Scientist: The target is bacterial anthranilate/aminodeoxychorismate synthase component II: MILMIDNYDSFTYNLVDYLGKISSHSIEVYRHDEITLDDIDHKKPDYIVISPGPKRPADAGISKAVIRKFGPTIPLLGVCLGHQAIAEEFGGKIINAKNLMHGKTSLINHKEHPLFKGLSNPFVATRYHSLVVDPSCVPDSLDVIAHSDDDQEIMGLAHREYPIYGVQFHPESICSPEGIPLLKNFLNLSR

The starting design is a 64-residue minibinder: NEREILEYLIEIVREIQKEVIKEIKKLKEKEKNEEIEKEILKYKIILEYLYFIEFILYELEDKV

Structure prediction before any mutation:
């Protein structure tokens, strides 16, 4: 079962649609204020996905608590806001991006991390964000695994020990042609 | 006021997104052919524009 924490984001439909195409696991979607840590513990999900969303990680409800409690043992992917929540939970800082990205694509340079296995280097992905992870304040527990080619913002994070991955861009956008392969890699990385 | 207007506009955009998603789901229930797939793509493009509009409205709300 794939558990989706929905941060009240319109892109959640695209994520659910893509994951449904590539996985035989059932997908359960809960808003970040409609589920508790105990509920998640009882459901015993095989994967957790933290959706995009508006505003900042502090406005993402239970998302940071989910990352802290379940990320060490359950494969977890954070997208956009979810990526930022991962960074902040492990001690990173979220700052204004150099450029406001309002649905433009960028070339994403990556470090050949297994999450990007079989993807071009660089690859094209859609960005919708005004906030990024502060590159001067990345916690020692997180590896930076991707950057945008144009403005050199952090686009990907992986926890050094735990099966926790984050991407700032939107693999679920129709303008991100390698989004489905990336999501397949996530599902395969943690078995 | 300005915040109330922006919140109302966001709600309208989200309701339109829901209707577009309903149309996509109806089309996915039909027998697949080139014309149906082309129509689904048209709605997915519209949906992407609606996500863009929603993002802009949230950015404006943050400045109010």
């Amino acid at each position: 079962m794939i558990l989706m924490i929905d941060n009240y984001d319109s892109f959640t439909y695209n994520l659910v649609d893509y994951l449904g195409k590539i996985s035989s696991h059932s997908i359960e979607v809960y808003r970040h204020d409609e589920i508790t840590l105990d509920d998640i513990d009882h459901k015993k999900p095989d994967y957790i996905v933290i959706s995009p969303g508006p505003k900042r990680p502090a406005d993402a409800g239970i998302s940071k608590a989910v990352i802290r409690k379940f990320g060490p043992t359950i494969p977890l992917l954070g997208v956009c806001l979810g990526h930022q929540a991962i960074a902040e939970e492990f001690g990173g800082k979220i700052i204004n991006a150099k450029n406001l990205m309002h649905g433009k694509t960028s070339l994403i340079n990556h470090k050949e991390h297994p999450l990007f296995k079989g993807l071009s280097n660089p690859f094209v992905a859609t960005r919708y964000h005004s906030l990024v992870v502060d590159p001067s304040c990345v916690p020692d527990s997180l590896d930076v695994i991707a950057h945008s080619d144009d403005d050199q913002e952090i686009m990907g994070l992986a926890h050094r020990e735990y099966p926790i991955y984050g991407v700032q861009f939107h693999p679920e956008s129709i303008c991100s042609p390698e989004g489905i392969p990336l999501l397949k890699n996530f599902l395969n990385l943690s078995r | 006021n300005e915040r109330e207007i922006l919140e109302y506009l966001i709600e309208i955009v989200r309701e339109i997104q829901k209707e577009v998603i309903k149309e996509i789901k109806k089309l996915k229930e039909k027998e697949k052919n080139e014309e149906i797939e082309k129509e689904i793509l048209k709605y997915k493009i519209i949906l992407e524009y609606l996500y863009f509009i929603e993002f802009i409205l949230y950015e404006l709300e943050d400045k109010v």

Where does it sit?

Colleague: Its first helix lies along target Ser10, Tyr13 and Asp17. Its second covers target Phe11, His102, Tyr128 and the loop around Ile174. The structures are models, and every effect on binding is computed rather than measured.

Scientist: What do the binder swaps Ile45Met and Glu59Val do together?

Colleague: Predicted binding is essentially unchanged, so the starting design remains the current lead. Met45 rests more fully on target Ile174, while Val59 still touches target Leu100 but cannot keep glutamate's hydrogen bond to target Ser130. The effects may cancel, or both may be small.

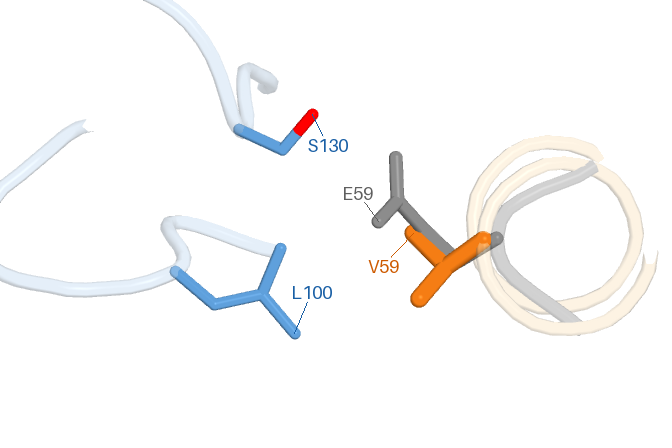
Glu59Val near target Leu100 and Ser130, with the old side chain gray, the new one orange and target residues blue. The close-ups each come from a single predicted structure, whose polar contacts are dashed; the description keeps to bonds found in a majority of the models.

Scientist: And Lys44Arg with Leu47Met?

Colleague: Predicted affinity increases, and both are kept. Lys44 forms a salt bridge with target Asp17, whereas arginine's broader head hydrogen-bonds to target Tyr18 and the Glu172 backbone. Met47, like leucine, only grazes the target. Binder Glu48 gains a hydrogen bond to the target's Ile174 backbone, and binder Tyr51 switches its bond from target Ser10 to Asp9. This network may explain the gain, but neither swap is isolated.

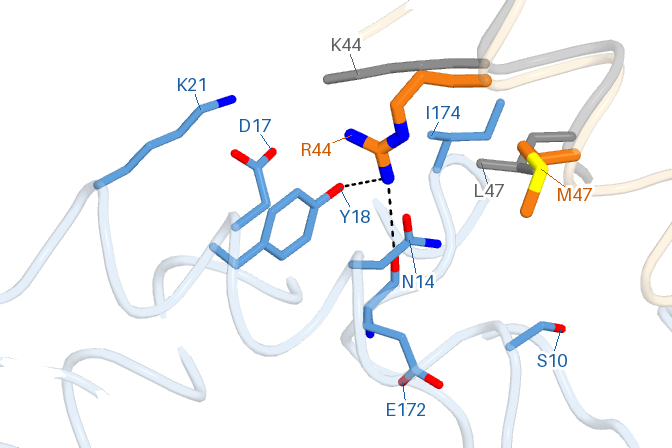
Lys44Arg and Leu47Met with target Ser10, Asp17, Tyr18, Glu172 and Ile174.

Scientist: What about Gln17Glu with Ile45Met?

Colleague: This mutant outperforms the current lead in silico and replaces it. Glu17 keeps the hydrogen bond to target Ser10 and also nestles against it, and a carboxylate is a good partner for a hydroxyl. Binder position 45 touches target Ile174 either way. The credit belongs to the pair.

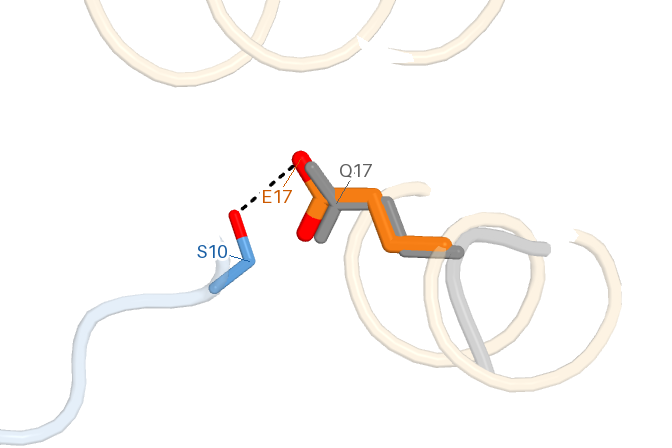
Gln17Glu beside target Ser10.

Scientist: How does Glu54Lys fare, on the second helix?

Colleague: Predicted affinity decreases sharply. Lysine hydrogen-bonds to target Ser10, which glutamate only brushes, but binder Arg14 loses its bond to the target's Tyr8 backbone. Reversing the charge may repel that arginine, costing more than the new bond provides.

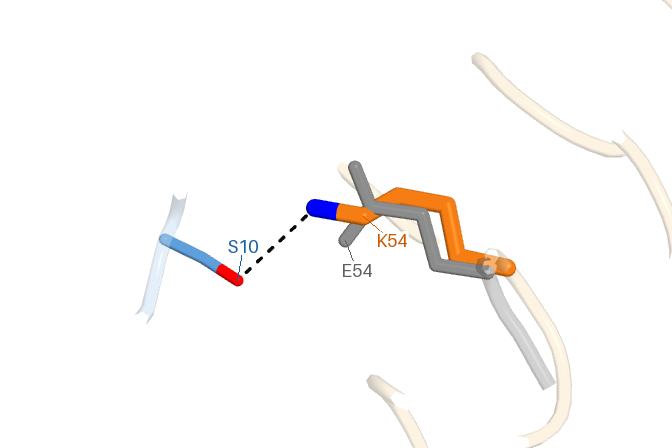
Glu54Lys beside target Ser10.

Scientist: And Arg14Leu, on the first helix?

Colleague: It is predicted to be deleterious. Leucine's side chain cannot donate a hydrogen bond to the target's Tyr8 backbone and scarcely reaches target Ser10. Extra packing by binder Tyr51 and Phe55 apparently fails to compensate.

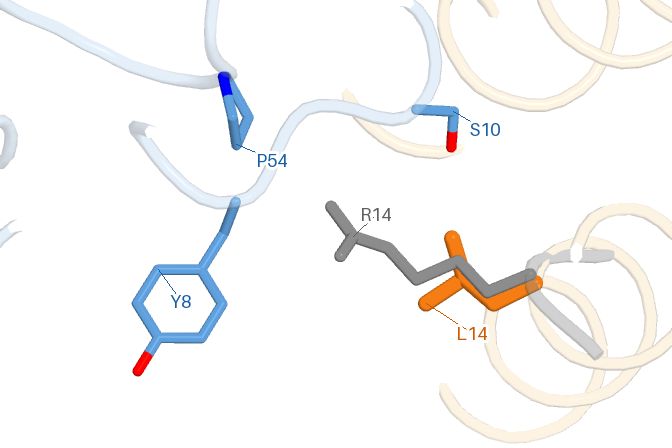
Arg14Leu with target Tyr8, Ser10 and Pro54.

Scientist: What happens with Phe52Gly?

Colleague: Predicted binding is improved, making this the current lead. Phenylalanine presses on target His102, whereas glycine hardly touches it or target Tyr128, and binder Glu48 now settles against target Ser173. Glycine usually destabilizes a helix, so the gain suggests that the ring fits poorly here.

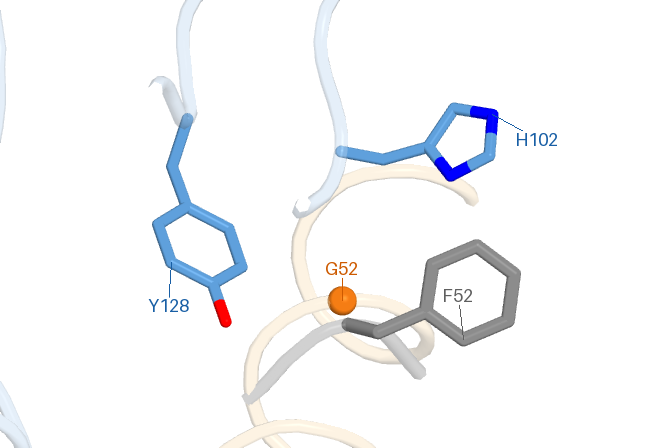
Phe52Gly with target His102 and Tyr128.

Scientist: And Gly52Ile at that position?

Colleague: That is predicted to be neutral, so glycine stays. Isoleucine leans on target Tyr128, while binder Ile56 loses contact with target His102, perhaps an even trade.

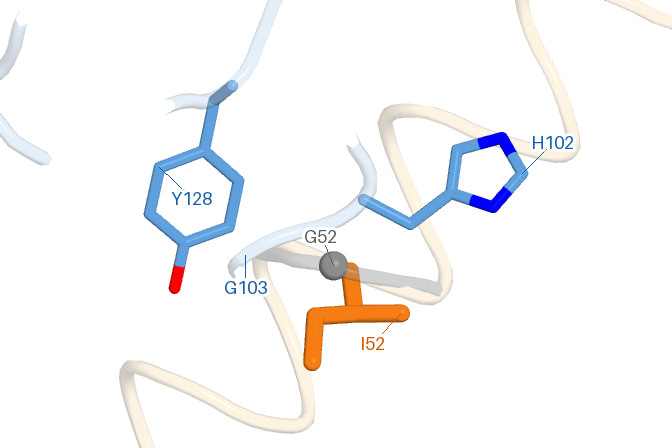
Gly52Ile with target His102, Gly103 and Tyr128.

Scientist: What does Tyr58Asn do?

Colleague: Predicted affinity holds about level, and the swap is not kept. The smaller asparagine gives up most of the ring's contact with target Pro54, suggesting that this packing, late in the second helix, contributes little.

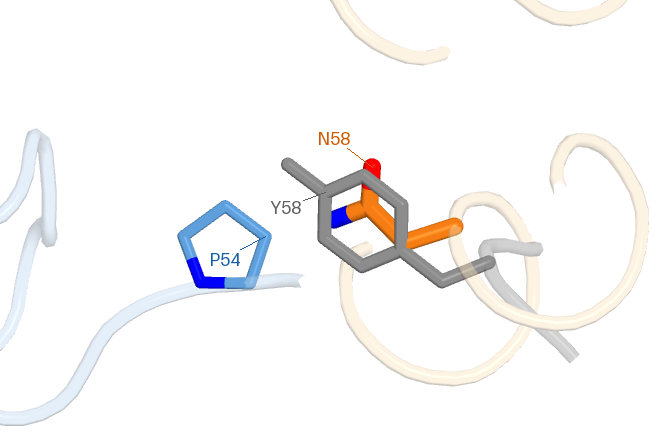
Tyr58Asn beside target Pro54.

Scientist: How about Gly52Leu?

Colleague: This mutant underperforms in silico. Leucine lies against target His102, as phenylalanine does, and binder Met47 and Ile56 lose contact with target Phe11 and His102, respectively. Since isoleucine is tolerated while leaning on target Tyr128, the trouble may be bulk aimed at the histidine rather than bulk itself.

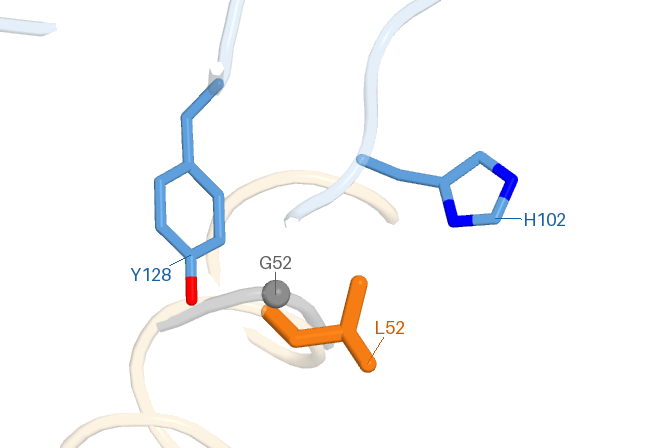
Gly52Leu with target His102 and Tyr128.

Scientist: And Leu41Tyr?

Colleague: Predicted binding is unchanged, so leucine stays. Tyrosine makes fuller contact with target Ile174, and binder Met45 reaches target Cys175, but more packing on this loop brings no evident benefit.

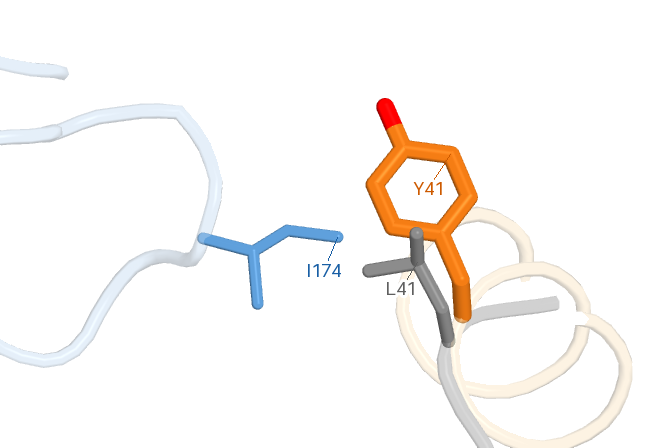
Leu41Tyr beside target Ile174.

Scientist: What comes of Tyr51Met?

Colleague: Predicted binding is greatly reduced. Tyrosine sits among target Asp9, Phe11, Tyr128 and His170, hydrogen-bonding to the aspartate. Methionine retains only the Phe11 and Tyr128 contacts. This partly aromatic, partly polar pocket seems to need a ring with a polar tip.

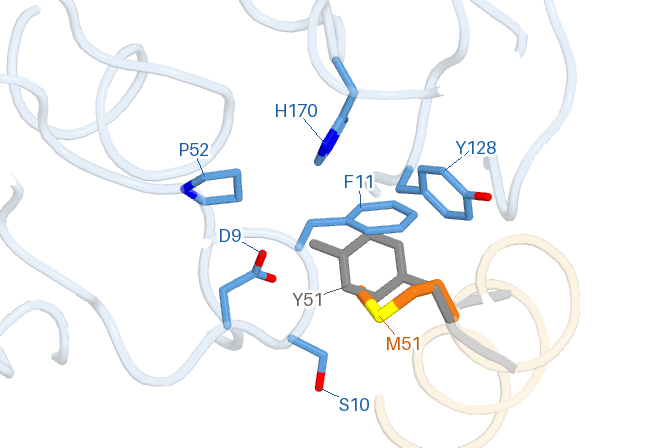
Tyr51Met with target Asp9, Phe11, Tyr128 and His170.

Scientist: And Ile24Gly together with Ile56Asn?

Colleague: Predicted affinity decreases. Gly24 loses isoleucine's contact with target Tyr13 and may loosen the first helix. Asn56 still touches target His102, but with a polar group replacing a hydrophobic one. Either swap, or both, could be responsible.

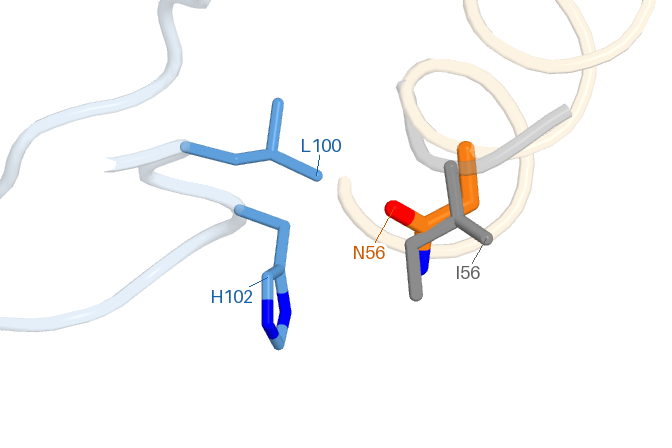
Ile56Asn with target Leu100 and His102.

Scientist: What about Glu17Met with Lys25Gln?

Colleague: The pair is predicted to be neutral and is not carried forward. Met17 touches target Ser10 without a hydrogen bond, and Gln25 loses lysine's contact with target Tyr13. Binder Arg14 picks up a bond to that serine, which may compensate.

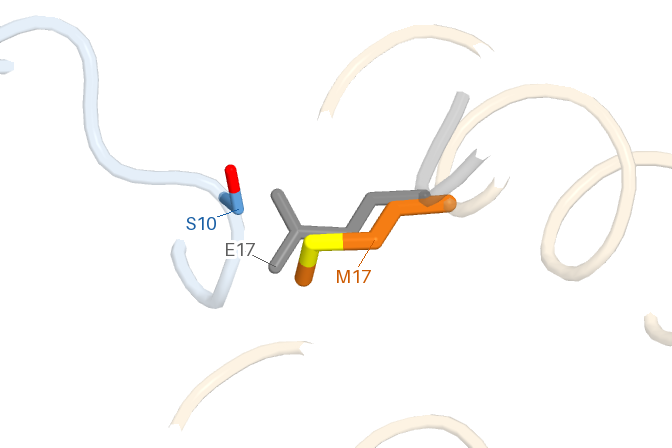
Glu17Met beside target Ser10.

Scientist: How does Phe55Val do?

Colleague: It is predicted to be beneficial, and the mutant becomes the current lead. Valine keeps the ring's contacts with target Tyr128 and His129 and drops the one with Ser130. A compact side chain seems sufficient, though the contacts do not explain the gain.

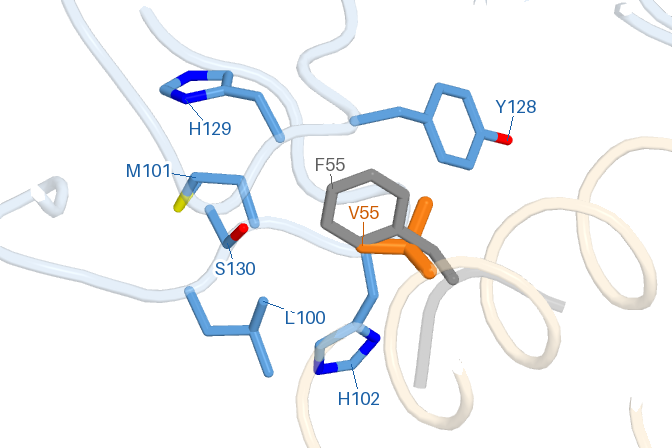
Phe55Val with target His102, Tyr128, His129 and Ser130.

Scientist: And Val55Trp?

Colleague: Predicted binding is about the same, so valine stays. Tryptophan adds contacts with target Gly53 and His102, while binder Glu59 loses its hydrogen bond to target Ser130. Since such a large ring is tolerated, size alone cannot explain valine's advantage over phenylalanine.

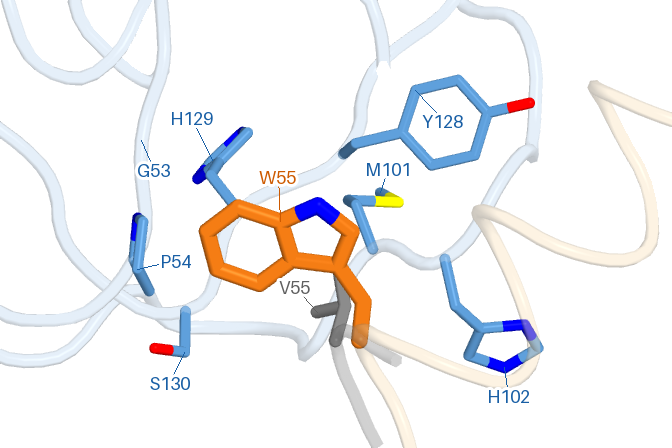
Val55Trp with target Gly53, His102, Tyr128, His129 and Ser130.

Scientist: Which design is best overall?

Colleague: The one carrying Gln17Glu, Lys44Arg, Ile45Met, Leu47Met, Phe52Gly and Phe55Val. It far outperforms the start in silico, and its interface is modelled with confidence.

Its sequence is: NEREILEYLIEIVREIEKEVIKEIKKLKEKEKNEEIEKEILKYRMIMEYLYGIEVILYELEDKV

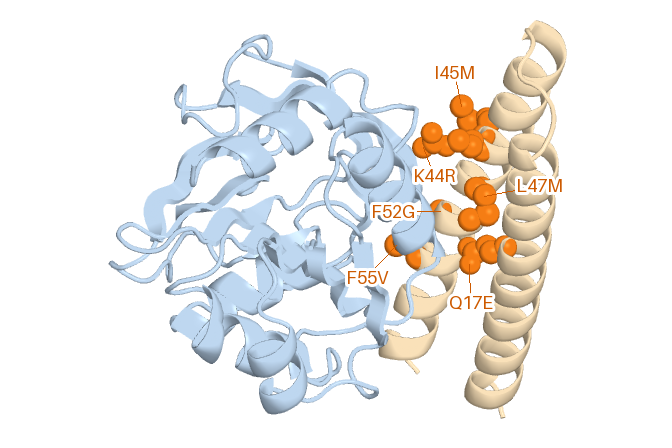
The final complex, with the target pale blue, the binder pale orange and side chains that differ from the start as orange spheres.

Scientist: So what does this target want from a binder?

Colleague: The predictions most strongly favor keeping binder Tyr51, whose ring and hydroxyl suit the pocket around target Asp9 and Phe11, and avoiding lysine in place of binder Glu54. They also favor a hydrogen-bond donor, Arg14, reaching the target's Tyr8 backbone. Binder Arg44 and Glu48 hydrogen-bond to the target loop from Glu172 to Ile174, although the arginine arrives in a paired swap and the glutamate is never varied. Hydrophobic cover for target Tyr13 and His102, from binder Ile24 and Ile56, is likewise supported only jointly.

At binder position 52, the predictions favor glycine or isoleucine, and disfavor leucine and phenylalanine, which press on target His102. At 55, valine or tryptophan serves against target Tyr128 and His129. Binder positions 41 and 58 look more forgiving, and added contact alone is no guarantee of higher predicted affinity.